The binder, a nanobody, covers the edge of a β-sheet on cellular retinoic acid-binding protein 1 from Acanthomorphata, along with the neighbouring loops and part of a helix. All structures and outcomes here are computed predictions, untested by experiment.

Target sequence: MTYNGTWKIDRNDNYEKFMEKMGINMVKRKLASHDNLKIIIEQTGDKFHVKESSNFRSIEIDFTLGVTFDYSLADGTELTGAWTMEGDVLKGVFNRKDNGKTLTTTRTIQGDELIQSYNYEGVDAKRIFKRG

Starting binder: EVQLLESGGGLVQPGGSLRLSCAASGFNFSSSIMSWVRQAPGKGPEWVSGIIGDGGTRYYARSVEGRFTISRDNSKNTLYLQMNSLRAEDTAVYYCAKGSYDTTIGELSDRLHRGQGTLVTVSS

Modelled complex:
Amino acid sequence: MTYNGTWKIDRNDNYEKFMEKMGINMVKRKLASHDNLKIIIEQTGDKFHVKESSNFRSIEIDFTLGVTFDYSLADGTELTGAWTMEGDVLKGVFNRKDNGKTLTTTRTIQGDELIQSYNYEGVDAKRIFKRG
Amino acid sequence: EVQLLESGGGLVQPGGSLRLSCAASGFNFSSSIMSWVRQAPGKGPEWVSGIIGDGGTRYYARSVEGRFTISRDNSKNTLYLQMNSLRAEDTAVYYCAKGSYDTTIGELSDRLHRGQGTLVTVSS
Repeated sequence: MTYNGTWKIDRNDNYEKFMEKMGINMVKRKLASHDNLKIIIEQTGDKFHVKESSNFRSIEIDFTLGVTFDYSLADGTELTGAWTMEGDVLKGVFNRKDNGKTLTTTRTIQGDELIQSYNYEGVDAKRIFKRG
Repeated sequence: EVQLLESGGGLVQPGGSLRLSCAASGFNFSSSIMSWVRQAPGKGPEWVSGIIGDGGTRYYARSVEGRFTISRDNSKNTLYLQMNSLRAEDTAVYYCAKGSYDTTIGELSDRLHRGQGTLVTVSS
């Protein structure tokens, strides 16, 4: 089972409520909910090169498991944190620079689906991608 | 005090390439998110690209994806923008900027510090 390849957004679950809890206003939430997100993952050992393309922007990310890096959400919210691998699960623990609160996320593979789960302040959400 | 000095602008034909540089001083460059912003004549500012402090995450507006590459050299306190496959609509004054940008609604933060800019003209 490999994360490598191209993943295209298929559906969301509770994503608008997650974004609302994150403080994202209604206009931005509607835009993000209809986003055509594509993720290309290239993993070699502990190093990842990830390209994310959305309606808003394209992102190239280089990270190493266990090594802290910075990330800026589409609305400009700045995060700092790291990805780790726990079994087959990619686990991300990030803190918001503006308030110190924690966003946790996971990536798992089930068949041809990549499932990205989120928790922030008790609100759970998912974004589900298919191989493409 | 934050100081940003852009260079590398000029006149180039459509399809051509140009590399912009920005010399930064007066702040901790290596820990700062940096951006390129452009302003075409008679238009409002448009965010082009951004990069986090260690250079590991790079962001691009959809209009420049695949054509422009942002990079930084933290040992020289310098930000770069490599522009390839240039088009007439890329004609603008390009600014180096320190700060974050909201890409969902296209708003610049009013706390962005930017330099004086460098003019890029794409004309046949």

Numbering is sequential along each chain and follows no antibody scheme. The binder's CDR2 and adjoining framework pair with the target strand from Ser58 to Asp62, while CDR3 reaches target Ala74 in a loop and Lys28 on the helix. Each trial modifies the running best, initially the starting binder.

Trial 1 is Thr103Tyr in CDR3, where threonine hydrogen-bonds to the backbone of target Ala74 through both its main chain and its hydroxyl. For this edit, predicted binding to the target is lower, and the starting binder stays. No reliable pose emerges, though losing the hydroxyl bond may be costly in this background.

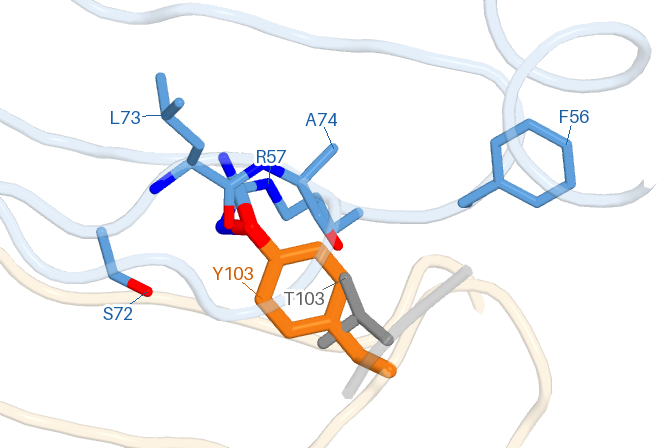
Thr103Tyr near target Arg57 and Ala74, with the old side chain gray, the new one orange and target residues blue. Each close-up shows one of several predicted models, with close polar atoms joined by dashes; the text follows the consensus of the predictions, so the two can differ.

Trial 2, Thr104Leu, changes a CDR3 residue resting against target Lys28, Phe56 and Ala74. According to the prediction, it makes the binder far better at holding the target, and it is carried forward. Leucine keeps those contacts and adds target Ala32 and Asp75, so its larger nonpolar side chain probably fills the space between helix and loops more fully.

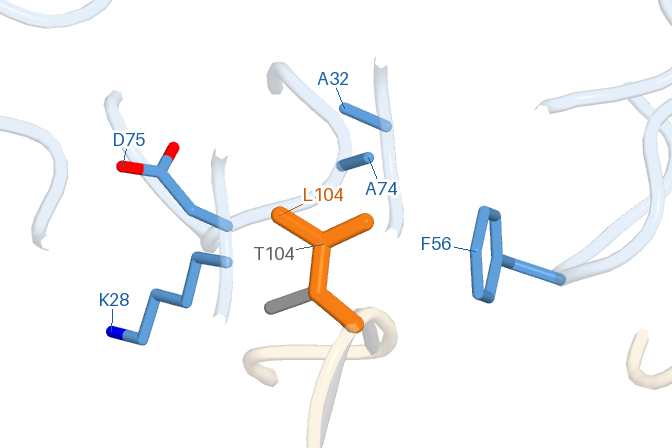
Thr104Leu among target Lys28, Ala32, Phe56, Ala74 and Asp75.

Trial 3 combines Asp54Asn/Arg58Thr/Asp102Thr/Thr103Tyr. Binder Asp54 grazes target Phe69, binder Arg58 forms salt bridges with target Glu60 and Asp62, and binder Asp102 forms one with target Lys28. Binder Thr103 now touches target Arg57 as well as Ala74. Engineered into the running best, these edits greatly loosen predicted binding and are dropped. The pose is uncertain; lost charge pairing is a plausible cause, but no edit is isolated.

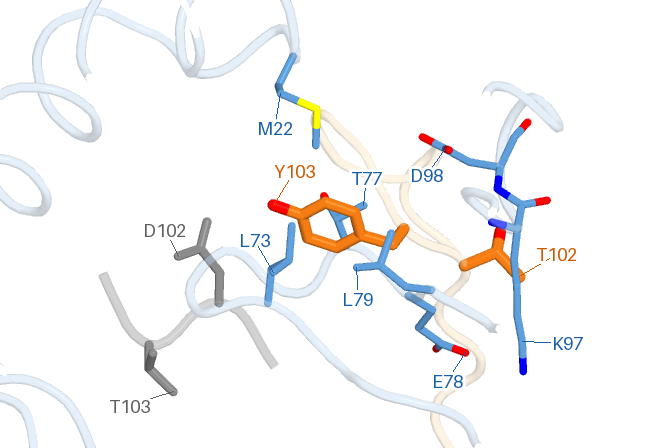
Thr103Tyr and Asp102Thr, laid onto the earlier pose, with target Leu73, Glu78 and Lys97.

Trial 4 is Gly56Arg in CDR2, where glycine shares a backbone hydrogen bond with target Asp62. The edit leaves the binder's modelled hold about as it was, so glycine stays. Arginine makes the same bond and gains no salt bridge, suggesting that its side chain adds little.

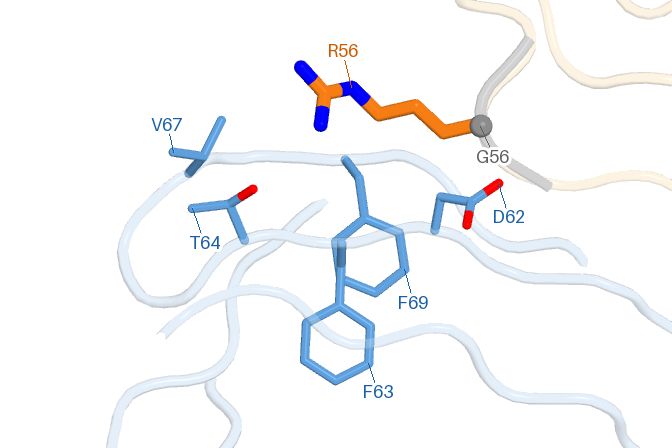
Gly56Arg beside target Asp62, Thr64 and Phe69.

Trial 5, Thr57Pro, alters a CDR2 residue lying against target Ile61. With proline introduced, predicted affinity falls sharply, and threonine is kept. The variant cannot be placed reliably. Proline restricts the backbone and lacks an amide hydrogen, so it may distort the segment that pairs with the target strand.

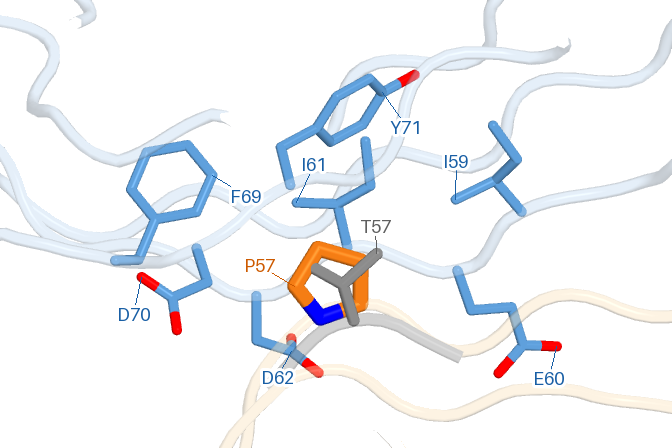
Thr57Pro, laid onto the earlier pose, near target Ile61 and Asp70.

Trial 6 is Ser31Gly/Ile33Leu/Arg58Ser/Thr103Asp. In CDR1, Ser31 has no lasting contact and Ile33 brushes target Ser72 and Glu78; binder Arg58 and Thr103 hold the target's acidic pair and Ala74, respectively. Relative to the running best, the set makes the computed interaction much weaker and is discarded. There is no dependable pose, though removing the arginine's salt bridges may contribute.

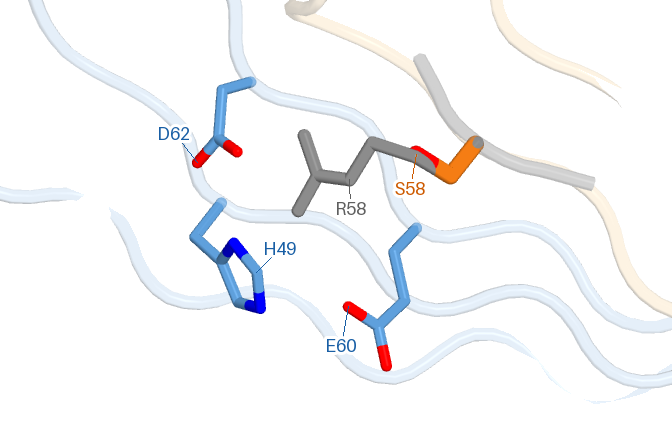
Arg58Ser, laid onto the earlier pose, with target His49, Glu60 and Asp62.

Trial 7 is Thr57Ile/Ser100Asp/Thr103Val/Leu104Phe. Binder Thr57 meets target Ile61, binder Ser100 hydrogen-bonds to target Glu78, and binder Thr103 and Leu104 sit around target Ala74. For this combination, predicted binding is far lower, and none of it is kept. The pose is unresolved. Aspartate might repel target Glu78, or phenylalanine might crowd the helix, but the effects cannot be separated.

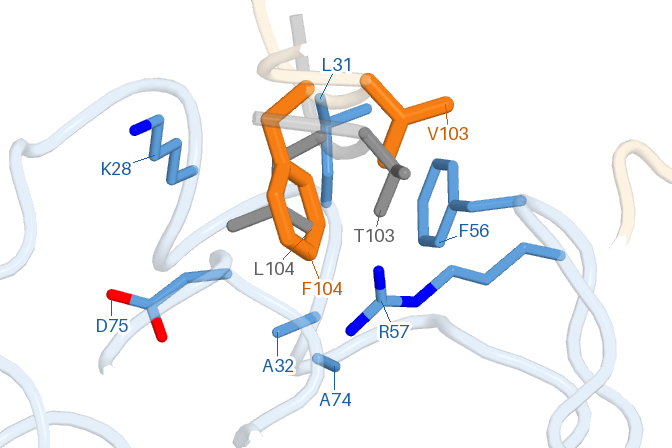
Leu104Phe and Thr103Val near target Lys28, Ala32, Phe56 and Ala74.

Trial 8 is Tyr59Glu in CDR2. The tyrosine lies against target Arg57, Ile59 and Ser72 and hydrogen-bonds to that serine's backbone. The prediction is that the edit makes the binder far worse at holding the target, so tyrosine stays. No clear pose results; a flexible, charged side chain is probably a poor substitute for the ring's broad surface.

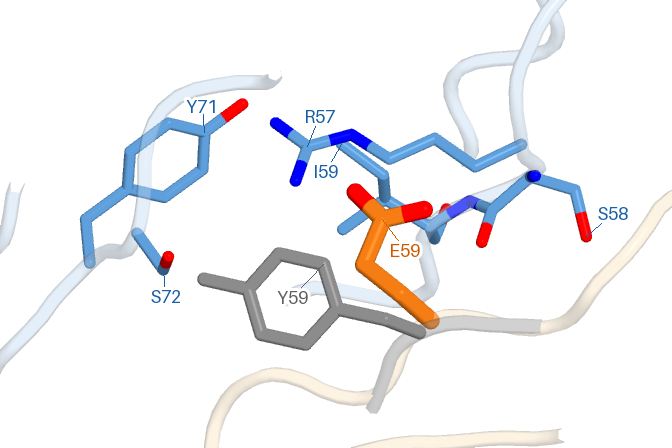
Tyr59Glu, laid onto the earlier pose, with target Arg57, Ile59 and Ser72.

Trial 9, Arg58Lys, changes only the CDR2 residue bridging target Glu60 and Asp62. Built into the running best, it loosens modelled binding greatly and is dropped. Although the pose is uncertain, positive charge alone appears insufficient. Arginine's forked tip may span both carboxylates in a way that lysine's single amine cannot.

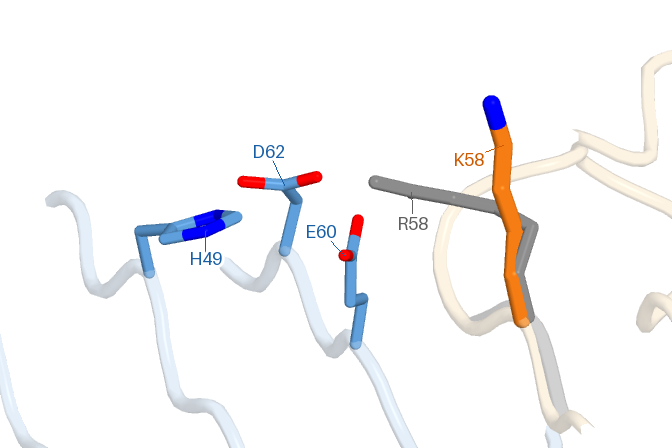
Arg58Lys, laid onto the earlier pose, with target His49, Glu60 and Asp62.

Trial 10 is Asp54Asn/Thr57Arg/Ser100Arg/Tyr101Arg. The CDR2 pair sits by target Phe69 and Ile61, while in CDR3 Ser100 contacts target Gly76 and Glu78, and binder Tyr101 skims the target's Ala74 loop. These edits leave the predicted hold far looser and are set aside. No trustworthy pose explains why, though three added arginines could be hard to accommodate.

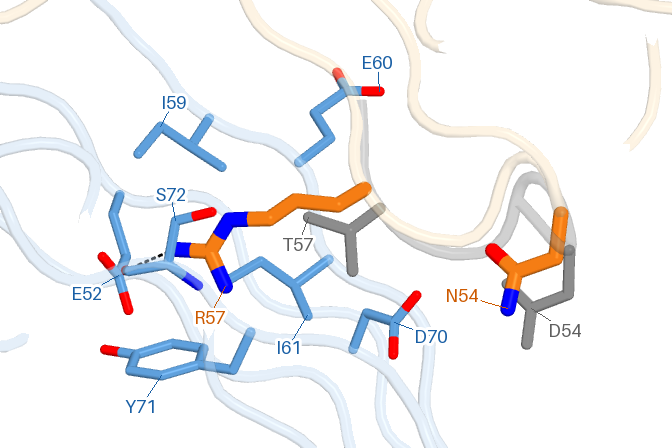
Thr57Arg and Asp54Asn near target Ile59, Ile61 and Asp70.

Trial 11 is Ile52Ser in CDR2, where isoleucine presses against target Asp70. With serine introduced, computed affinity rises sharply, and the edit joins the running best. Serine only grazes that aspartate, and binder Ser100 gains a hydrogen bond to the backbone of target Gly76. Removing nonpolar bulk from beside a carboxylate may let it stay hydrated and help the binder settle.

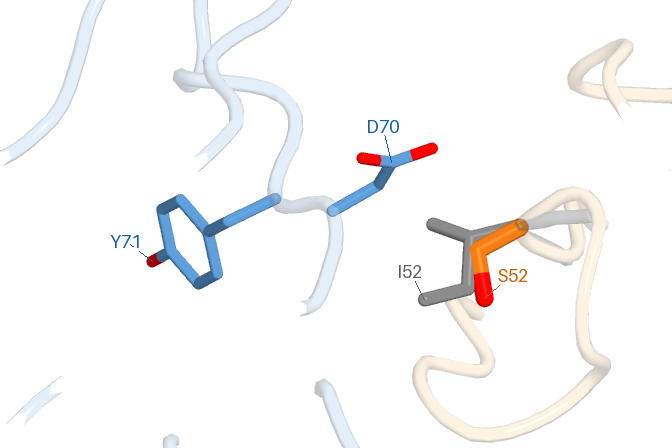
Ile52Ser beside target Asp70 and Tyr71.

Trial 12, Tyr59His, returns to the ring that covers target Arg57, Ile59 and Ser72. Relative to the running best, it makes the predicted interaction much weaker and is not kept. Histidine retains the contacts with target Ile59 and Ser72, hydrogen bond included, but loses Arg57. Elsewhere the binder gains contacts with target Asp70 and Glu78, while its Ser100 and Leu104 lose theirs with target Gly76 and Asp75. As with glutamate, tyrosine's larger packing surface is probably missed.

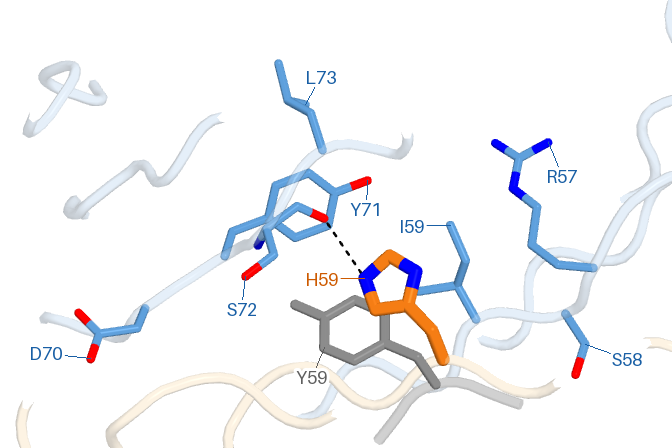
Tyr59His among target Arg57, Ile59 and Ser72.

Trial 13 is Asn28Thr/Ile33Ser/Thr103Tyr/Leu108Pro. Binder Asn28 and Leu108 make no persistent contact, Ile33 lightly touches target Ser72 and Glu78, and binder Thr103 bonds to target Ala74. For this set, predicted binding is higher, and all four edits are carried forward.

Binder Ser33 now hydrogen-bonds to target Glu78, and binder Tyr103 leans on target Arg57 and Ala74 while keeping the main-chain bond. Binder Leu104 gains its own backbone bond to that alanine, Ser100 loses its bond to target Gly76, and binder positions 28 and 108 still lack steady contacts. Thr103Tyr alone is unfavorable in the starting binder, so its effect may depend on its neighbours, or the other edits may outweigh it.

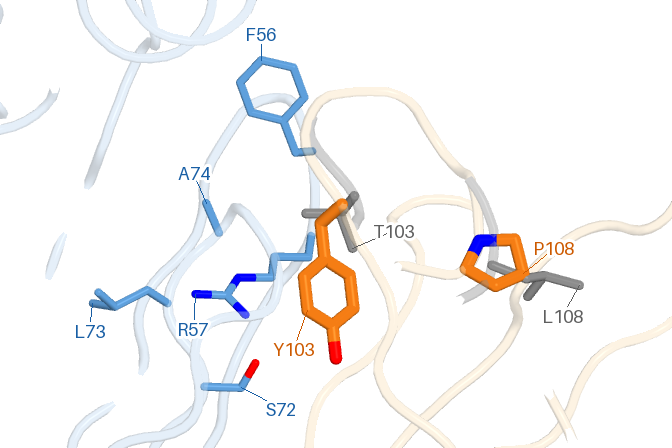
Thr103Tyr and Leu108Pro, shown with target Phe56, Arg57 and Ala74.

Trial 14 is Arg58Gln/Tyr59Arg/Asp102Glu/Tyr103Phe. Binder Arg58 and Asp102 supply salt bridges, and both tyrosines touch target Arg57. According to the prediction, the edits make the binder far worse at holding the target, and they are dropped. Without a reliable pose, lost charge pairing at binder position 58 and repulsion between the new arginine and target Arg57 remain only possibilities.

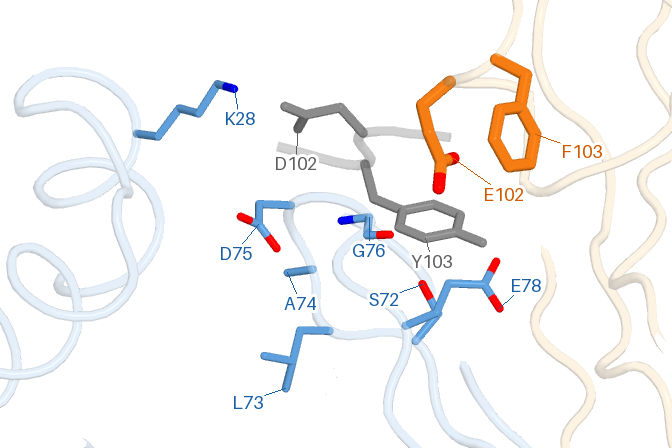
Asp102Glu and Tyr103Phe, laid onto the earlier pose, with target Lys28, Ala74 and Asp75.

Trial 15, Arg58Tyr, replaces the partner of target Glu60 and Asp62 with an aromatic residue. Engineered into the running best, it greatly loosens predicted binding, so arginine stays. Tyrosine rests on target Glu60 and keeps the backbone bond, but both salt bridges disappear, which likely explains the loss. Binder Asp54 also approaches the like-charged target Asp70. New contacts, including a salt bridge from binder Glu65 to target Lys51, apparently do not compensate.

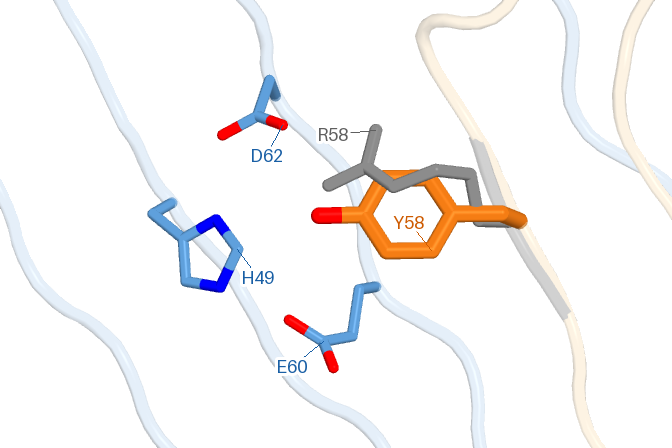
Arg58Tyr beside target His49, Glu60 and Asp62.

The best design overall comes from trial 13 and carries Asn28Thr/Ile33Ser/Ile52Ser/Thr103Tyr/Thr104Leu/Leu108Pro. Its interface is confidently modelled, and it is predicted to bind far better than the start.

Final sequence: EVQLLESGGGLVQPGGSLRLSCAASGFTFSSSSMSWVRQAPGKGPEWVSGISGDGGTRYYARSVEGRFTISRDNSKNTLYLQMNSLRAEDTAVYYCAKGSYDYLIGEPSDRLHRGQGTLVTVSS

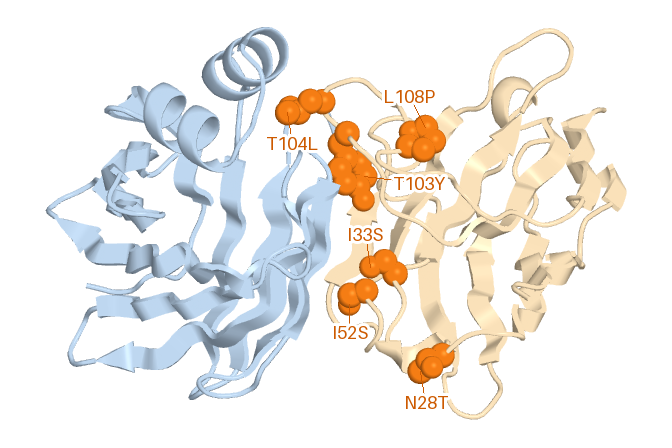
The final complex, with the target pale blue, the binder pale orange and side chains that differ from the start as orange spheres.

The predictions favor a binder that pairs its backbone with the target strand through positions 56, 58 and 60, and with target Ala74 through positions 103 and 104. They prefer arginine at binder position 58 for target Glu60 and Asp62, tyrosine at 59 across target Arg57, Ile59 and Ser72, leucine at 104 between helix and loops, and a small polar serine at 52 beside target Asp70. Binder Asp102 facing target Lys28, Ser33 facing target Glu78 and Tyr103 on target Arg57 also belong to the best interface, though no trial shows a separate benefit for any of them. The predictions argue against proline at binder position 57, trading the tyrosine at 59 for a smaller or charged residue, and replacing the arginine at 58, even with lysine.